# Editing a minibinder against an AbiEi antitoxin

The target was the AbiEi antitoxin, a transcriptional regulator of a type IV toxin–antitoxin system from Dactylosporangium siamense.

Target sequence: MQMSSVEVLARLATEIAEDQWGLVTRAQALAAGAPRATFARLVAAGALVRVAHGVYRVAGGPDAGHLDLRAAWLQLDPLTPAWQRVQSDRVAVVSHRSAAELYGLGDLIADIHEFAVPVRTQTRRQDVKLYLRQVPPEDRDLVGGLPVTRAHRIVADLLDGYEDGSAVTTIAVEAVRRGLTTVDKIAESVAPLARRYQADDGPALANQLLGDVA

Starting binder: QRYNFFYYFFFYRAEFLAERGDGKELDELFQIFQRRAEHNPRFQYYYRRHREEFERIRELYERYRRRR

Folding the sequences together gives this model.
Amino acid sequence: MQMSSVEVLARLATEIAEDQWGLVTRAQALAAGAPRATFARLVAAGALVRVAHGVYRVAGGPDAGHLDLRAAWLQLDPLTPAWQRVQSDRVAVVSHRSAAELYGLGDLIADIHEFAVPVRTQTRRQDVKLYLRQVPPEDRDLVGGLPVTRAHRIVADLLDGYEDGSAVTTIAVEAVRRGLTTVDKIAESVAPLARRYQADDGPALANQLLGDVA
Amino acid sequence: QRYNFFYYFFFYRAEFLAERGDGKELDELFQIFQRRAEHNPRFQYYYRRHREEFERIRELYERYRRRR
Repeated sequence: MQMSSVEVLARLATEIAEDQWGLVTRAQALAAGAPRATFARLVAAGALVRVAHGVYRVAGGPDAGHLDLRAAWLQLDPLTPAWQRVQSDRVAVVSHRSAAELYGLGDLIADIHEFAVPVRTQTRRQDVKLYLRQVPPEDRDLVGGLPVTRAHRIVADLLDGYEDGSAVTTIAVEAVRRGLTTVDKIAESVAPLARRYQADDGPALANQLLGDVA
Repeated sequence: QRYNFFYYFFFYRAEFLAERGDGKELDELFQIFQRRAEHNPRFQYYYRRHREEFERIRELYERYRRRR
């Protein structure tokens, strides 16, 4: 006796989507035992709504926000559940403008989805940019369940990418005032960039960036 | 909150099926809900707090079954 479409949908909702912002990848669904034909019928019926290639939202769930970003993040390792990925030292971490947007910091527009990855990773999406770099645990956090660089690292990453200085200042000031980071943490994070920005050291660059807050 | 997602999913799906008159699928959904309630004390807590919504959907289901 094969599971009905209703039973398959309910299992995907409770065993996967509930812990993944209402999202299920096709890879995850098939690995969990959903028959291919049943999955296709659920999509055709609108019970699973395509958000991105291979990523679907379970209809009726609340909107967690940032669904395009979450879908892009899932696509980088579509088989592995989000709860397992966030425990891994190989997890992709939301970075740069995407991280600023996820925190609600500053005014930069995140037109693309940006991730730091610790190993060379490929993507076919032109609206996804991957940076090959390590983000150690002290430089990352979870926001809405997504791994994201902490605010001091956002500041450093944006400066490293030659982002507009006044835009980065806005982000840094807001982050300090909201208690997301400190001037000292920013100074530590930007220290490698001091010479590039014609500052004597990290604290000098942080002062250049933050002014009287620094 | 993980139980919050299941409530939205269940109510949305149950209402959709009841309004369409898909009694077989609705019966299956209620059975799945009942099994989850039997094995999850926190779910029973949410059931008690949302009892009127569950009874409203059950009433819709009974009405559609009788419309023949």

All structures here were computed, so every effect on binding is a prediction, not a measurement.

## Mutant 1: R36K

When R36K went into the binder, predicted affinity rose sharply. Arg36, on the second helix, had rested against the target's Thr14. Lysine kept that contact, added a hydrogen bond to it and formed a salt bridge with the target's Glu15. The binder's Phe6 and Phe10 also settled against the target's Glu18 and Thr14, respectively. The shorter side chain probably placed its positive charge better among these polar groups, and this mutant became the working design.

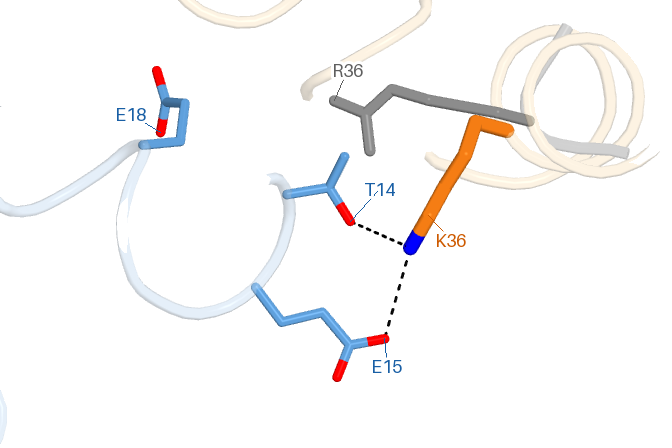
R36K with the target's Thr14, Glu15 and Glu18, showing the old side chain in gray, the new one in orange and target residues in blue. Dashes in these pictures mark polar contacts in a single prediction; the description keeps to bonds found in a majority of the models.

## Mutant 2: F54Y

Modeling suggested that F54Y made the binder less potent than the working design. Position 54, on the fourth helix, had no lasting contact with the target as either residue. Yet the binder's Tyr3, Phe6 and Lys36 lost their links to the target's Pro62, Glu18 and Glu15, respectively. The added hydroxyl may have disturbed the binder's own packing, shifting the interface from a distance. Phe54 stayed.

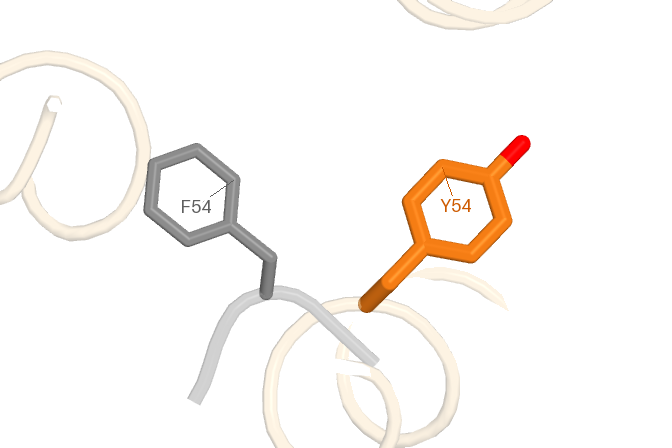
F54Y, with no target residue near enough to draw.

## Mutant 3: F10L

I'd call F10L a heavy loser for predicted binding. Phe10, on the first helix, had lain against the target's Thr14, and with leucine the complex could not be modeled reliably. The broad ring may have supported both that contact and the binder's fold, but there was no trustworthy structure in which to check. The edit was dropped.

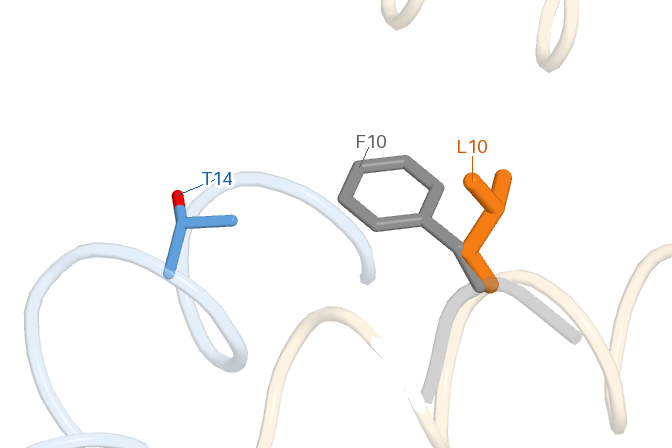
F10L beside the target's Thr14.

## Mutant 4: F16R

Relative to the working design, F16R made the modeled interaction stronger. Neither residue at this first-helix position touched the target consistently, so the contacts did not explain the gain. A charged side chain tolerates water better than a greasy ring, which might have suited the binder itself. Arg16 was carried forward alongside Lys36.

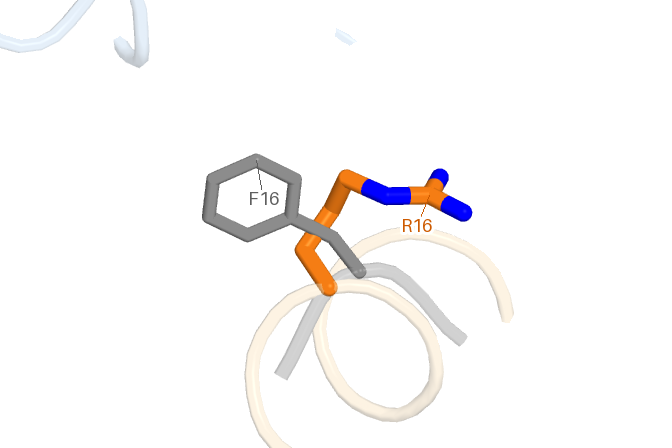
F16R, with no target residue within drawing range.

## Mutant 5: F6L

With F6L in the binder, predicted affinity fell. Leucine met the same target residues as Phe6 had, Thr14 and Glu18, and the binder's Arg2 even gained a contact with Glu18 and a salt bridge to Asp19. The contacts alone therefore did not account for the loss, though a flat ring may have covered this patch better than a smaller, branched side chain. Phe6 was retained.

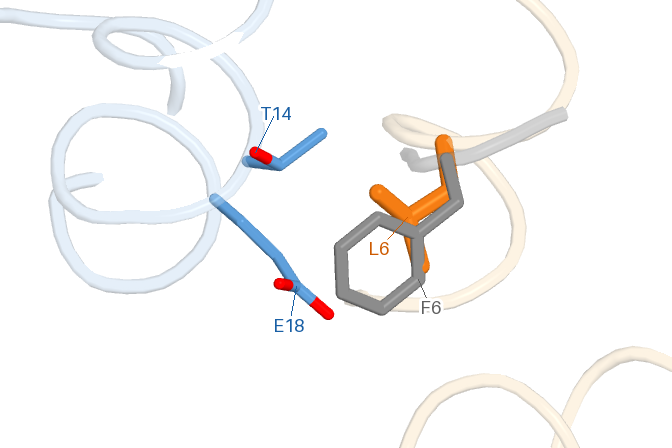
F6L next to the target's Thr14 and Glu18.

## Mutant 6: F5W

F5W appeared in the models to leave the binder far less potent. Phe5, on the first helix, had nestled among the target's Ala13, Ala17, Glu18, Gly22, Val58 and Gly61. With tryptophan, no dependable arrangement of the complex emerged. Alanines and glycines let a ring come close to the backbone, leaving little that can move aside, so the larger indole probably did not fit. The working design kept Phe5.

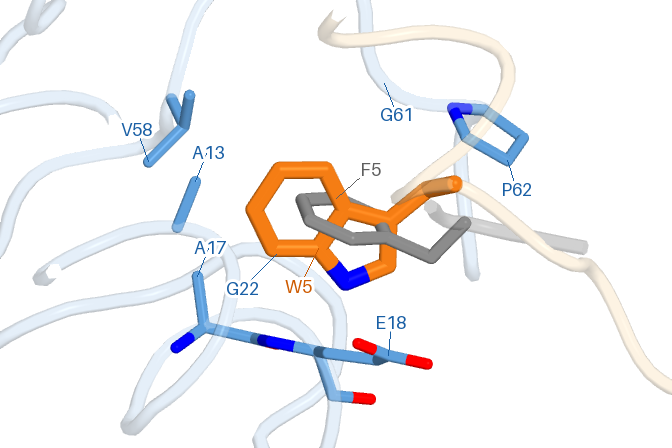
F5W among the target's Ala13, Ala17, Glu18, Gly22, Val58, Gly61 and Pro62.

## Mutant 7: Y12T

I'd rate Y12T a major setback for predicted binding. Tyr12 had stretched from the first helix across Ala59 and Gly60 in a target loop. Threonine reached only Gly60, and the binder's Phe5 slipped off the target's Val58. An aromatic ring can lie flat along exposed backbone, and the stubby threonine likely covered too little of it. Tyr12 remained.

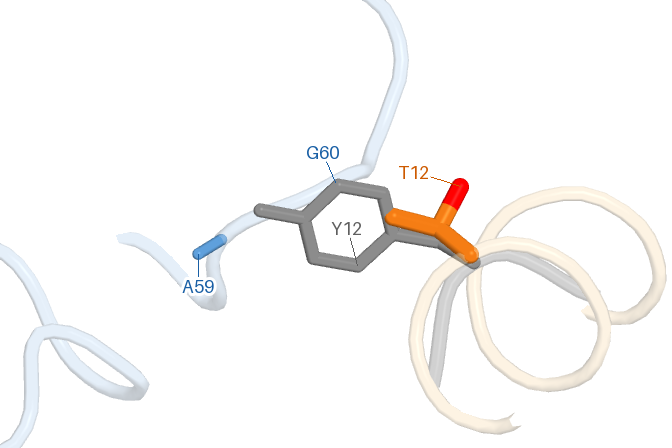
Y12T by the target's Ala59 and Gly60.

## Mutant 8: E28L

Compared with the working design, E28L made the computed interaction much weaker. Glu28, on the second helix, had hydrogen-bonded to the target's Ser4 while sitting close to the similarly charged Glu7. Leucine removed that charge conflict and touched the target's Val6 and Glu7, but could not make the hydrogen bond.

Farther along, the binder's Phe6, Phe10 and Lys36 lost their links to Glu18, Thr14 and Glu15. The bond to Ser4 may have helped hold the binder in register, outweighing any repulsion. The edit was discarded.

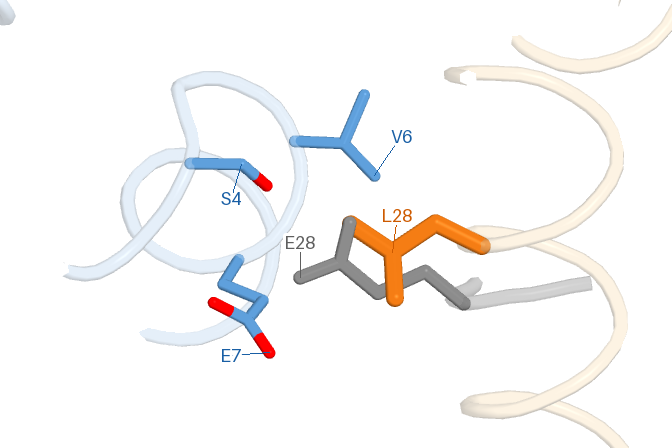
E28L with the target's Ser4, Val6 and Glu7.

## Mutant 9: Y8W

When Y8W was introduced, predicted affinity dropped. Tyr8, on the first helix, had touched only the target's Pro62. Tryptophan spread across the whole stretch from Val58 to Pro62 and hydrogen-bonded to the backbone of Gly60. However, the binder's Phe5 lost Val58 and Gly61, so the bigger ring seemed to win its contacts at the expense of a well-seated neighbor. Tyr8 was kept.

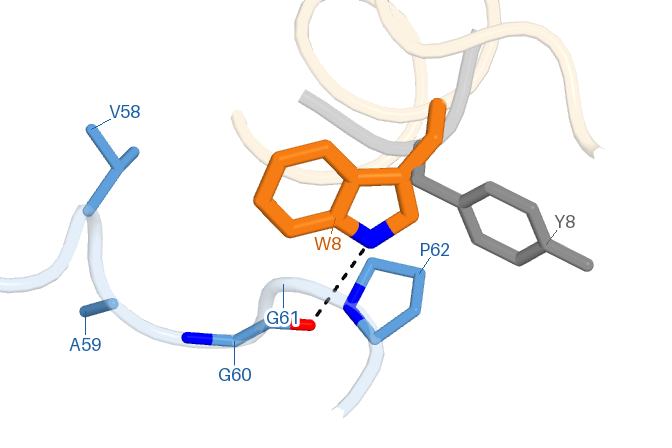
Y8W along the target's Val58, Ala59, Gly60, Gly61 and Pro62.

## Mutant 10: F9W

By prediction, F9W rendered the binder much less potent. Like Phe9, tryptophan sat against the target's nonpolar Leu9, Ala10, Ala13 and Val58, but the surroundings rearranged. The binder's Tyr3 and Phe6 gained backbone hydrogen bonds to the target's Glu18, and Glu28 reached Val6. Meanwhile, Phe6 stopped packing against Glu18, Phe10 left Thr14, and Arg42 lost its salt bridge to Glu18. The extra bulk plausibly nudged the first helix out of place, and the edit was rejected.

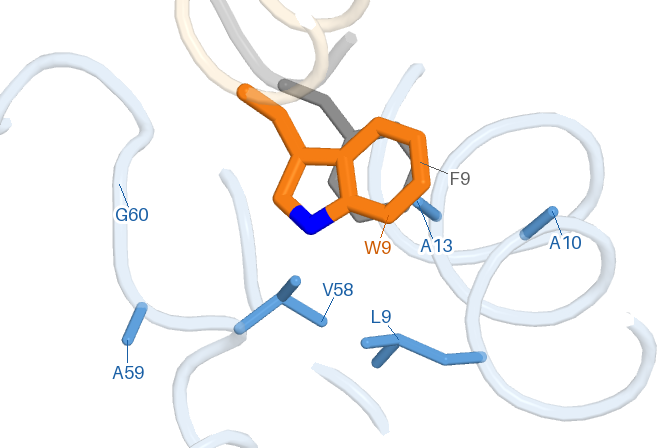
F9W with the target's Leu9, Ala10, Ala13, Val58, Ala59 and Gly60.

## Mutant 11: R42K

I'd call R42K a winner for predicted binding. Arg42, on the third helix, had leaned on the target's Glu18 and formed salt bridges with both Glu18 and Asp19. Lysine preserved all of this, while the binder's Arg13 picked up the target's Ala47. Both side chains complement the acidic pair, so the advantage may have come from a subtle change in fit. Lys42 joined Arg16 and Lys36 in the working design.

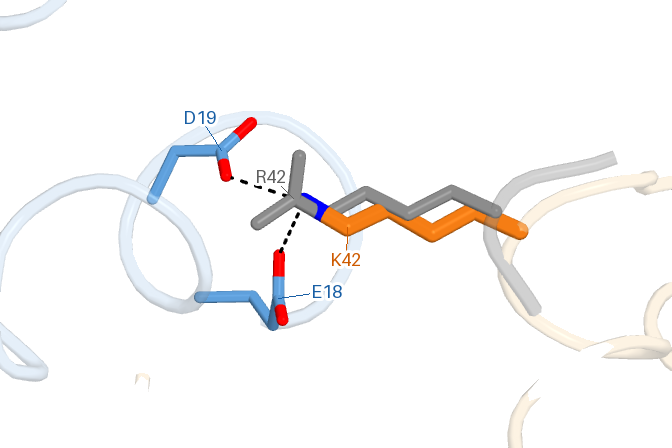
R42K facing the target's Glu18 and Asp19.

## Mutant 12: F43Y

Against the working design, F43Y made the modeled interaction far weaker. Phe43, on the third helix, had made no persistent target contact, and tyrosine only grazed the target's Thr14 and Glu18. The binder's Phe6 and Phe10 came away from those same residues, and Lys36 gained packing against Thr14 but lost its salt bridge to Glu15. The hydroxyl may have intruded on a patch that other side chains already served. Phe43 stayed.

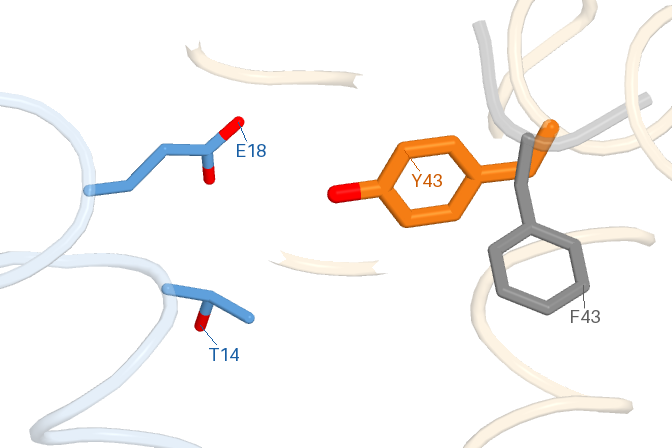
F43Y near the target's Thr14 and Glu18, with the old binder overlaid on the new pose.

## Mutant 13: K42E

Once K42E was in the binder, predicted affinity plunged. Lysine's salt bridges to the target's Glu18 and Asp19 vanished, and glutamate found no stable partner. The binder's Phe6, Phe10 and Arg13 also lost Glu18, Thr14 and Ala47, respectively. Repulsion from the acidic pair was the likely cause, consistent with both arginine and lysine having paired there. Lys42 was retained.

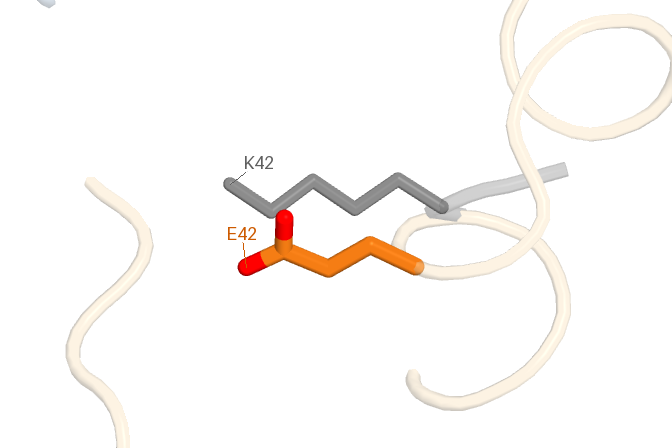
K42E, with the old binder overlaid on the new pose and no target residue close enough to show.

## Mutant 14: R13W

The models indicated that R13W left the binder considerably less potent. Arg13, on the first helix, had touched the target's Leu9 and Ala47. Tryptophan kept both and hydrogen-bonded to the backbone of Ala59. The binder's Phe9 also gained a backbone hydrogen bond with the target's Gly60, and Lys36 packed against Thr14.

But the binder's Phe6, Phe10 and Ile32 lost Glu18, Thr14 and Val6, all on the target's helix. The rigid ring may have tipped the binder toward the loop and off that helix. Arg13 remained.

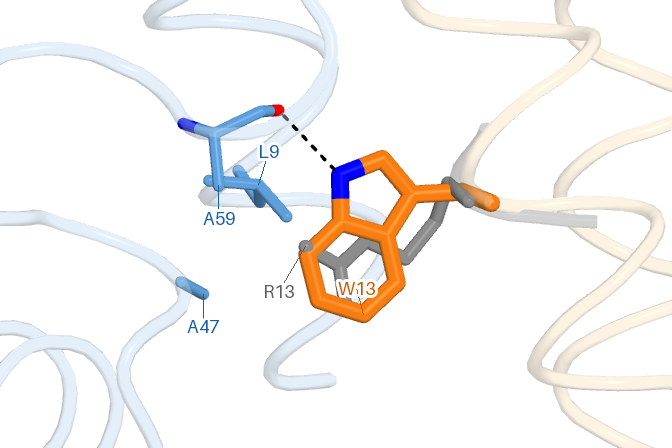
R13W beside the target's Leu9, Ala47 and Ala59.

## Mutant 15: Q1M

I'd call Q1M about neutral for predicted binding. Neither glutamine nor methionine at the binder's N-terminus held a contact with the target. Chain ends are often mobile, which may be why swapping a polar side chain for a nonpolar one mattered so little. The working design was unchanged.

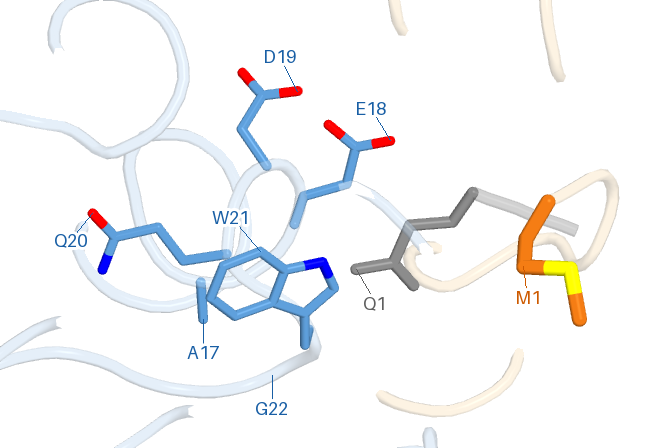
Q1M with the target's Ala17, Glu18, Asp19, Gln20, Trp21 and Gly22.

## Mutant 16: L17Y

Relative to the working design, L17Y strengthened the predicted interaction. Leu17, on the first helix, had not engaged the target consistently, whereas tyrosine reached the target's Val6. The binder's Glu28 settled against Val6 too, joining Glu25, Leu29 and Ile32. The longer aromatic side chain probably helped enclose this nonpolar residue by filling unused space. Tyr17 was carried forward.

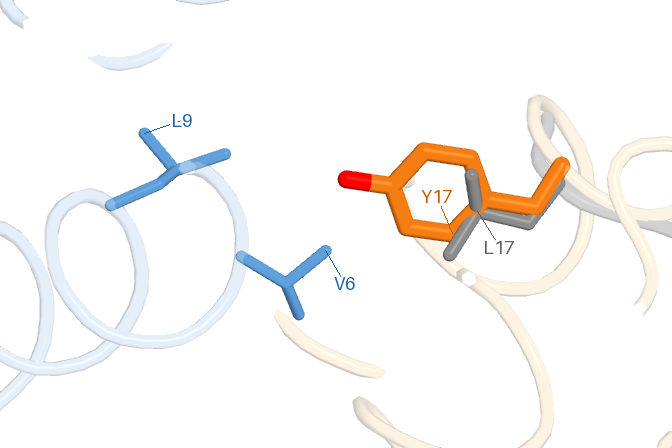
L17Y near the target's Val6 and Leu9.

## Mutant 17: Y8S

When Y8S went into the binder, predicted affinity roughly held. Serine still touched the target's Pro62, as tyrosine had, and the binder's Phe5 gained a contact with that proline. Together with Y8W, this suggested that position 8 did not need a ring and mainly had to leave room for Phe5. With no clear gain, Tyr8 stayed.

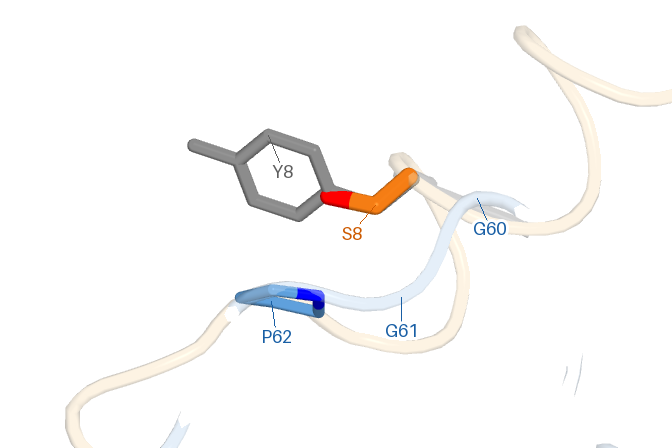
Y8S next to the target's Gly60, Gly61 and Pro62.

## What the target wants from a binder

The best design carried F16R/L17Y/R36K/R42K. It had a confidently modeled interface and was predicted to bind far better than the starting binder.

Final binder: QRYNFFYYFFFYRAERYAERGDGKELDELFQIFQRKAEHNPKFQYYYRRHREEFERIRELYERYRRRR

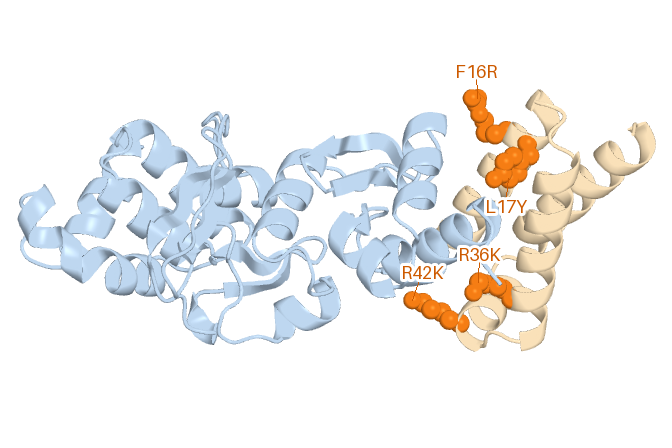
The final complex, with the target in pale blue, the binder in pale orange and the side chains that differ from the start as orange spheres.

The predictions favored closely fitted aromatics on the binder's first helix. Phe5 and Phe9 covered the largely nonpolar surface around the target's Ala13 and Val58, Phe6 and Phe10 lay against Thr14, and Tyr12 covered Ala59 and Gly60. Tyr17 completed the cluster around Val6 with the second helix's Leu29 and Ile32.

Around that core, the models favored positive charge opposite the target's acids: Lys36 at Glu15, and Lys42 at Glu18 and Asp19. Lysine beat arginine at both positions. The binder's Arg35 paired with Glu7, though it was never varied, and Glu28, with its hydrogen bond to Ser4, did much better than leucine. Arginine was preferred to phenylalanine at position 16 without touching the target, while positions 1 and 8 tolerated methionine and serine, respectively.

The predictions argued against tryptophan at binder positions 5, 8, 9 and 13, smaller side chains at 6, 10 and 12, negative charge at 42, and an added hydroxyl at 43 or 54. Above all, they favored preserving the existing fit along the target's Thr14, Glu15 and Glu18, since several mutants that gave it up fared worse despite making new contacts.